# Nanobody substitutions against the LexA repressor

The target is the LexA repressor from Bacillota: MADNKSKQIFADNLRYYMNKNGKNGTNIIDDLNIKNSTFYNWLSAETYPRIDKIELLADYFGITKADLVEDKTETNKKSTGKEPVDLDKALSEEGMAMFDGQPLSEEYKRALLAMLNTMKDNGK

The starting nanobody, numbered sequentially along its chain, is: EVQLVESGGGVVQPGGSLRLSCAASGFISRIYGVYWYRQAAGIERELIASITDSGRALYVDSVKGRFTISRDNSENTMYLQMNSLRAEDTGLYYCAADIYDSETDYFYQYWGQGTLVTVSS

The predicted pose of the binder on its target:
């Protein structure tokens, strides 16, 4: 039986790929002949699908099983693609920026912003 | 006879703000997801924000940082706060929700009729 974290990871990933592919619950339920309440239990992280359902969904979205079952935070670490980060936002007073696993101080955020602005002014 | 009714649309200047509301009426037992869609002229309706019953929100990049989706479960009312509005935000805004029906043990997706937002000088 999957633990609550695994159920939530799957639910978050399922919702992500539904949104990315422009599919609502009705689309997927109808297209894949999945019981409605079962599908919403997956989305609510109440239950975890069997491997055959994970394969069905992965094929439907054109992705891998890993894309559905692995923590997106871990899979979003840069391996191939780019995930742009708005450094103006991340280094702002409201932003949560981290280096080497530690949150940056406000002084460091300001220093980094000043350095980035200097680089921008130099044309690169 | 569940119904979703949007309100709060109108005409606003660029840089302005609007708050859209979506009220669910009828017998409401459980709402899983709430969605805001936008449809500009000549374009397919696009999902722009969603929020789950646990408060997990997702936004498309074009509205991230400017729009905030929220829900008030005690009032069965959902909101979209729209700040820093741009001309490209002009369109019909639709609310949708996944609502549970205990008699059929089934989640149905309901849609509002839309509220018009016009961003122009």
């Amino acid at each position: 039986m999957a633990d609550n974290k695994s159920k939530q990871i799957f639910a978050d990933n399922l919702r992500y790929y539904m949104n990315k592919n422009g599919k609502n619950g009705t689309n997927i339920i109808d297209d894949l002949n999945i019981k409605n309440s079962t599908f919403y239990n997956w989305l609510s992280a109440e239950t975890y699908p069997r491997i055959d359902k994970i394969e069905l969904l992965a094929d439907y979205f054109g992705i891998t099983k890993a894309d559905l079952v692995e923590d997106k935070t871990e899979t979003n670490k840069k391996s191939t693609g780019k995930e742009p980060v708005d450094l103006d936002k991340a280094l702002s007073e409201e932003g949560m920026a981290m280096f080497d696993g530690q949150p940056l101080s406000e002084e460091y955020k300001r220093a980094l912003l000043a350095m980035l602005n200097t680089m921008k002014d130099n044309g690169k | 006879e569940v119904q979703l009714v949007e309100s709060g649309g109108g005409v606003v200047q660029p840089g302005g703000s609007l708050r859209l509301s979506c009220a669910a009426s009828g017998f409401i037992s459980r709402i899983y997801g709430v969605y805001w869609y936008r449809q500009a002229a000549g374009i397919e309706r696009e999902l722009i924000a969603s929020i789950t019953d646990s408060g997990r929100a997702l936004y498309v990049d074009s509205v991230k940082g400017r729009f905030t989706i929220s829900r008030d479960n005690s009032e069965n009312t959902m909101y979209l706060q729209m700040n820093s509005l741009r001309a490209e935000d002009t369109g019909l805004y639709y609310c949708a929700a996944d609502i549970y029906d205990s008699e059929t043990d089934y989640f149905y997706q309901y849609w509002g009729q839309g509220t018009l937002v016009t961003v122009s000088s």

Every structure and binding outcome described here comes from computation, with none measured in an experiment.

## R56→T

The binder's R56, in CDR2, rests against target Q8 and D12, forms a salt bridge with D12 and makes a backbone hydrogen bond to target R15. What happens with a short, neutral threonine here?

Prediction: Binding is essentially unchanged. T56 keeps only the backbone bond, which suggests that the salt bridge contributes little. The starting design stays in place.

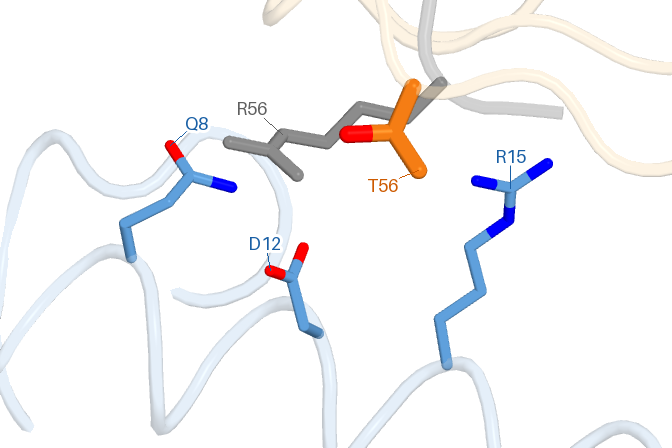
R56→T is shown near target Q8, D12 and R15, with the old side chain gray, the new one orange and target residues blue. Only one of the repeated predictions is pictured each time, with dashes for its possible hydrogen bonds; the text goes by what most predictions agree on, which may be fewer bonds.

## Y106→S

In the binder's CDR3, Y106 lies against target N36. How does a small serine compare?

Prediction: Binding is weaker. The mutant cannot be placed reliably on the target, so its contacts are unknown. Serine retains a hydroxyl, making the missing ring a plausible cause.

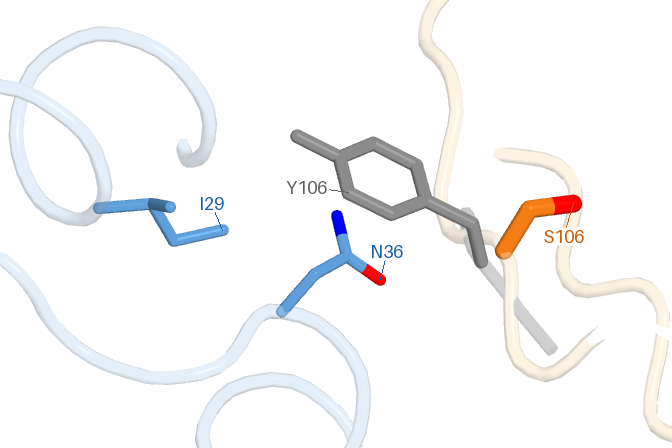
Y106→S is overlaid on the earlier pose beside target I29 and N36.

## D98→L

The binder's D98, also in CDR3, touches target Y40 and hydrogen bonds to it. What does a nonpolar leucine do here?

Prediction: Binding becomes much weaker, and no dependable pose emerges. Leucine's side chain cannot accept a hydrogen bond, which probably matters beside the tyrosine hydroxyl.

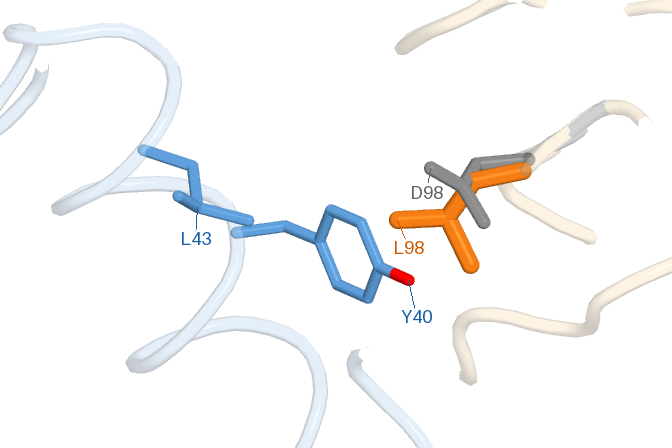
D98→L is overlaid on the earlier pose beside target Y40 and L43.

## D98→E and F107→Y

Binder D98 hydrogen bonds to target Y40, while F107 in the same loop presses against that ring and makes a backbone hydrogen bond to target N36. What if both become close chemical relatives?

Prediction: The pair gives stronger predicted binding and becomes the best design so far. E98 and Y107 keep the same contacts, so these do not explain the gain. Glutamate's longer reach or tyrosine's hydroxyl may help, but neither substitution can be credited alone. Both carry forward.

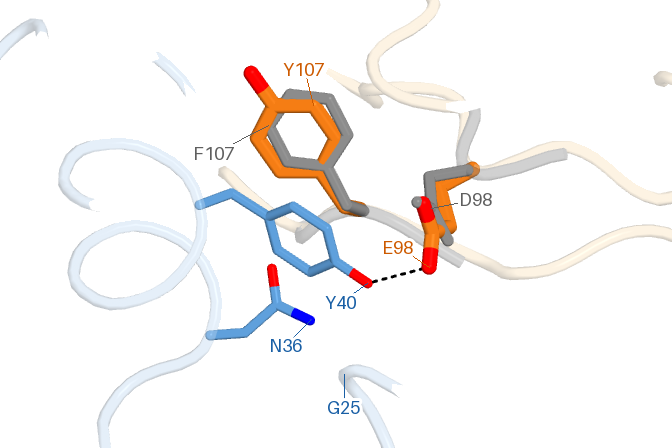
D98→E and F107→Y appear with target G25, N36 and Y40.

## I51→E

The binder's I51, in CDR2, only grazes target R15. How does a negative charge fare at this position?

Prediction: Binding is weaker than in the best design so far. E51 still hardly reaches R15. Binder S50 loses a backbone hydrogen bond to that arginine, while binder Y35, L47 and E98 gain contacts with target N24, G22 and G25, respectively. These mixed changes give no clear explanation, though a charge may unsettle a position that usually faces into the nanobody fold.

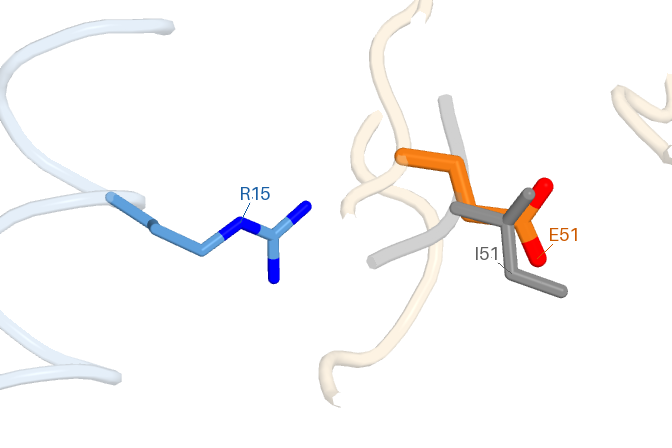
I51→E appears with target R15.

## R56→Y and E98→W

Binder R56 pairs with target D12 and bonds through the backbone to target R15, and binder E98 hydrogen bonds to target Y40. What follows when both become aromatic?

Prediction: Binding is far weaker, with no trustworthy pose to inspect. The effects cannot be separated, but the earlier tolerance of R56→T and the cost of D98→L point toward losing the carboxylate at 98.

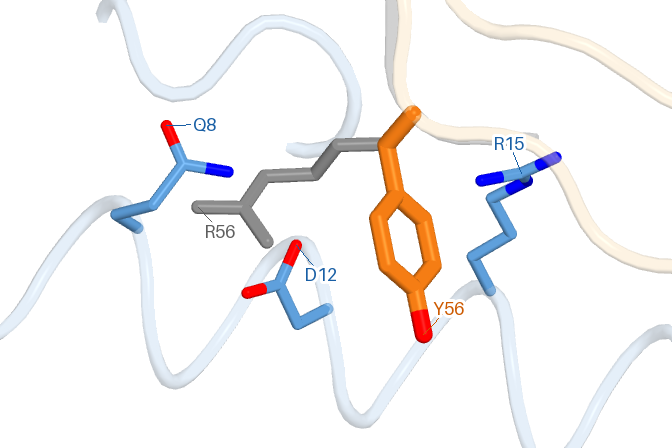
R56→Y is overlaid on the earlier pose beside target Q8, D12 and R15.

## Y106→N

Binder Y106 still leans on target N36. What is the effect of exchanging its ring for an amide?

Prediction: This mutant has much weaker predicted binding, and its placement is uncertain. Since serine also falls short, the position seems to need tyrosine's broad surface more than a small polar group.

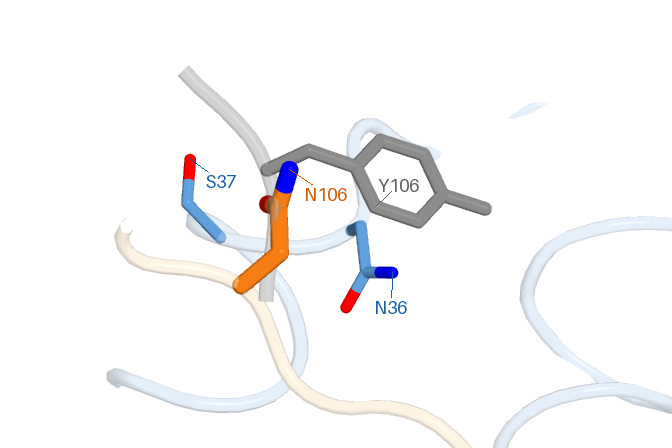
Y106→N appears with target N36 and S37.

## G33→M

The binder's G33, in CDR1, has no side chain and no consistent contact with the target. What changes with a long, flexible methionine?

Prediction: Binding is much stronger, making this the best design so far. M33 reaches target L43, probably filling empty space with a hydrophobic contact. Binder Y35 also gains contact with target N24 and a hydrogen bond to the backbone of target G25, and binder L47 meets target G22. Binder S50 loses its backbone bond to target R15, apparently an affordable loss. M33 carries forward.

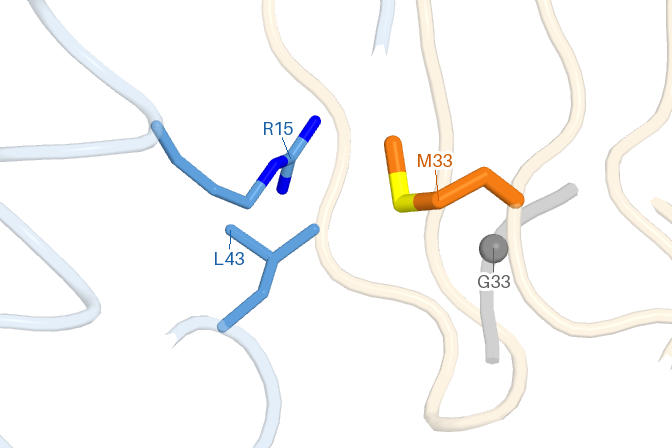
G33→M appears with target R15 and L43.

## A57→V

In the binder's CDR2, A57 just brushes target R15. How does the loop respond to a larger, branched valine?

Prediction: Binding turns far weaker. V57 has no lasting target contact, and both the hydrogen bond from binder S50 and the backbone bond from binder R56 to target R15 disappear. The positive charge of R56 now sits near that of R15. The added bulk likely shifts the loop out of alignment.

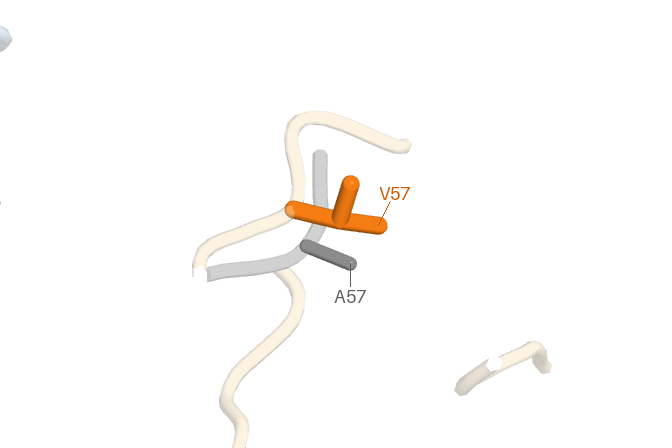
A57→V is shown with no target residue close enough to be drawn.

## L58→I and Q109→L

Binder L58, in CDR2, sits against target R15 and N19. Binder Q109, in CDR3, hydrogen bonds to target N24 and T26 and lies against T26. What comes of reshaping the first and making the second nonpolar?

Prediction: Together they make predicted binding much weaker. I58 keeps both neighbors, and L109 touches T26 but loses the hydrogen bonds. Binder R56 also ends up near the like charge of target R15. The missing bonds are a likely cost, although either substitution could contribute.

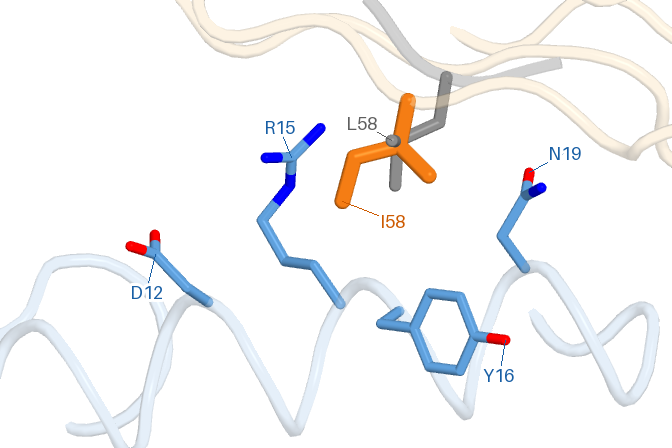
L58→I appears with target D12, R15, Y16 and N19.

## L58→Y

Binder L58 offers a compact nonpolar surface to target R15 and N19. How does tyrosine compare?

Prediction: Binding is far weaker with the ring. Y58 keeps those contacts and adds target Y16, but binder S50 switches its hydrogen bond from R15 to N19. Binder R56 loses its backbone bond to R15, and binder M33 leaves target L43. The larger side chain appears to gain its contact by displacing more useful ones.

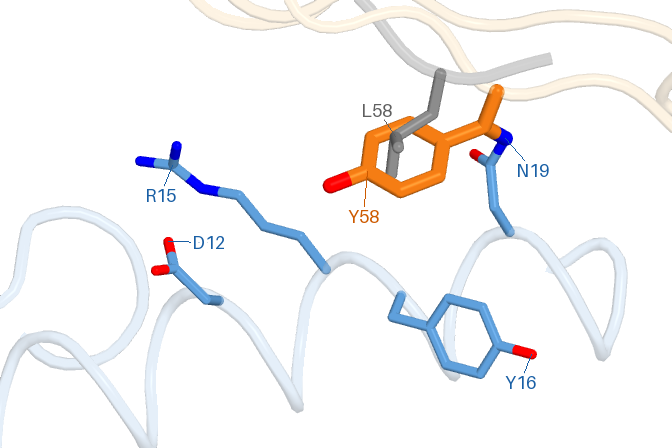
L58→Y appears with target D12, R15, Y16 and N19.

## Y35→S and S50→E

Binder Y35, in CDR1, rests on target N24 and hydrogen bonds to the backbone of target G25. Binder S50, in CDR2, hydrogen bonds to target R15. What if the first shrinks and the second becomes acidic?

Prediction: Much weaker binding is expected, and the complex has no reliable pose. Serine probably cannot span tyrosine's reach, and glutamate may crowd R15 despite its complementary charge. Their individual effects remain unknown.

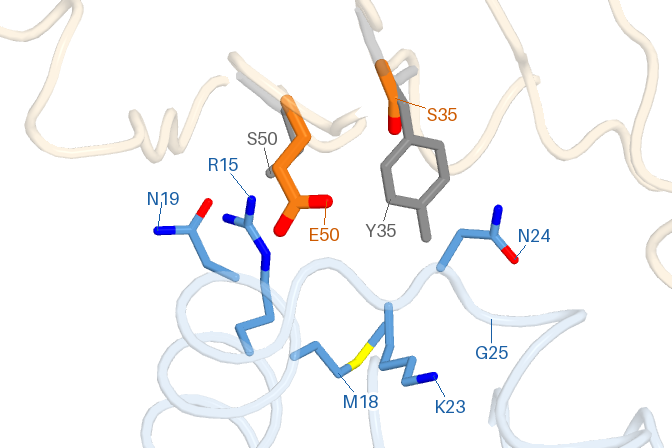
Y35→S and S50→E are overlaid on the earlier pose beside target R15, M18, N19, K23, N24 and G25.

## Y35→N and L58→Y

Binder Y35 engages the target loop at N24 and G25, while binder L58 meets the target helix at R15 and N19. What happens when one position gives up a ring and the other acquires one?

Prediction: Binding comes out far weaker, and the pose is too uncertain to read. L58→Y is already costly alone, so this mutant says little about asparagine at 35.

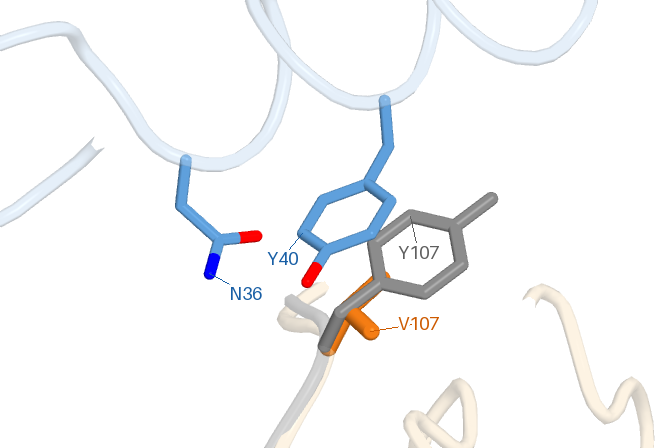
Y107→V appears with target N36 and Y40.



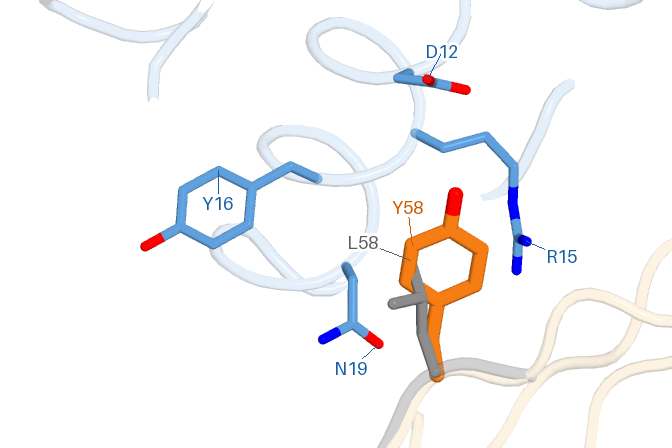
L58→Y is overlaid on the earlier pose beside target D12, R15, Y16 and N19.

## M33→T

Binder M33 extends to target L43. How does a shorter, more polar threonine fare?

Prediction: The substitution leaves predicted binding much weaker. T33 loses L43 and only skims target R15, while binder E98 and Q109 lose their hydrogen bonds to target T26. Like glycine, threonine probably lacks the nonpolar reach this position needs.

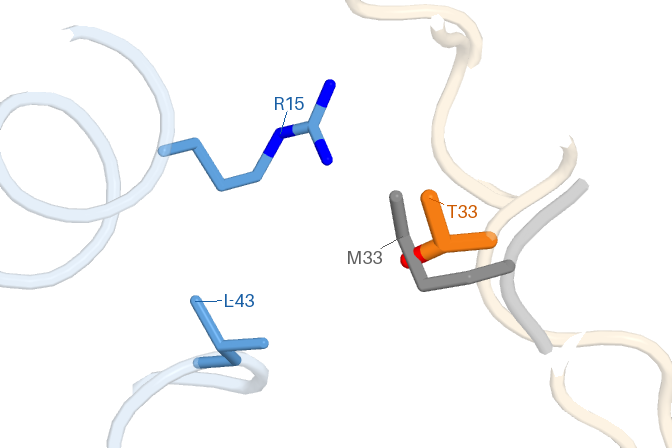
M33→T appears with target R15 and L43.

## Y107→V

Binder Y107 lies against target Y40 and makes a backbone hydrogen bond to target N36. What does valine do in its place?

Prediction: Binding is much weaker, although V107 keeps both contacts. Binder Y32 comes away from target L43 and S44, and binder S50 trades target R15 for N19. New contacts from binder R30 to target E46 and binder M33 to target R15 do not compensate. An aromatic ring at 107 may help keep the wider interface aligned.

## Y32→F

The binder's Y32, in CDR1, covers target Y40, L43 and S44 and hydrogen bonds to the backbone of L43. What happens without its hydroxyl?

Prediction: Binding is stronger, and this mutant becomes the best design so far. F32 touches the same residues without the hydrogen bond. The contacts alone do not explain the gain, but burying the hydroxyl may cost more than its bond returns.

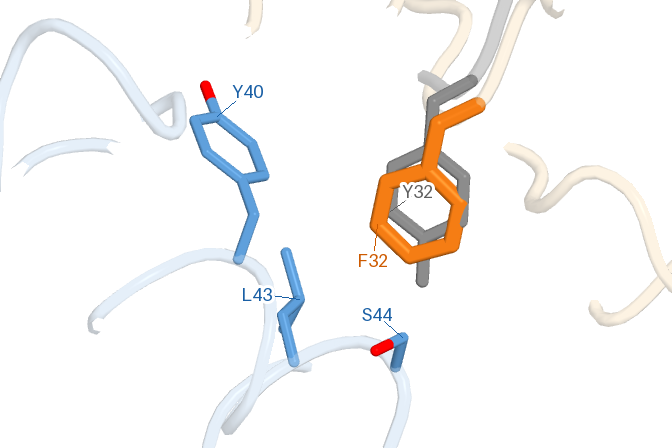
Y32→F appears with target Y40, L43 and S44.

## The design with Y32→F, G33→M, D98→E and F107→Y

The best design overall has a confidently modelled interface and much stronger predicted binding than the start. Its sequence is: EVQLVESGGGVVQPGGSLRLSCAASGFISRIFMVYWYRQAAGIERELIASITDSGRALYVDSVKGRFTISRDNSENTMYLQMNSLRAEDTGLYYCAAEIYDSETDYYYQYWGQGTLVTVSS

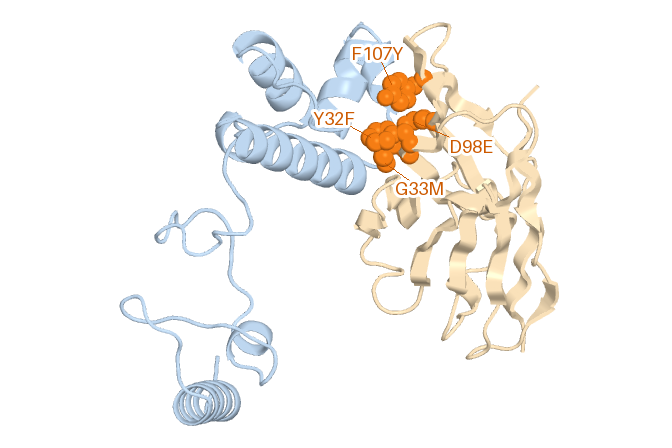
The whole complex shows the target in pale blue and the binder in pale orange, with side chains that differ from the start as orange spheres.

## What this target wants from a binder

The predictions favor nonpolar and aromatic surfaces around target Y40 and L43, supplied by phenylalanine at binder position 32, a long methionine at 33 and a ring at 107. They also favor tyrosine at binder position 106 against target N36.

The polar contacts call for an acidic side chain at binder position 98, where glutamate bonds to target Y40 and the backbone of target G25 and T26. Binder Y35 and Q109 engage the target from N24 to T26 and look worth keeping, though both are changed only in double mutants.

Around target R15, the predictions favor leaving binder I51, A57 and L58 in place and preserving the hydrogen bonds from S50 and the backbone at 56. The salt bridge to target D12 appears dispensable. They disfavor extra bulk at binder positions 57 and 58, a negative charge at 51, a nonpolar residue at 98, and small side chains at 33, 106 and 107.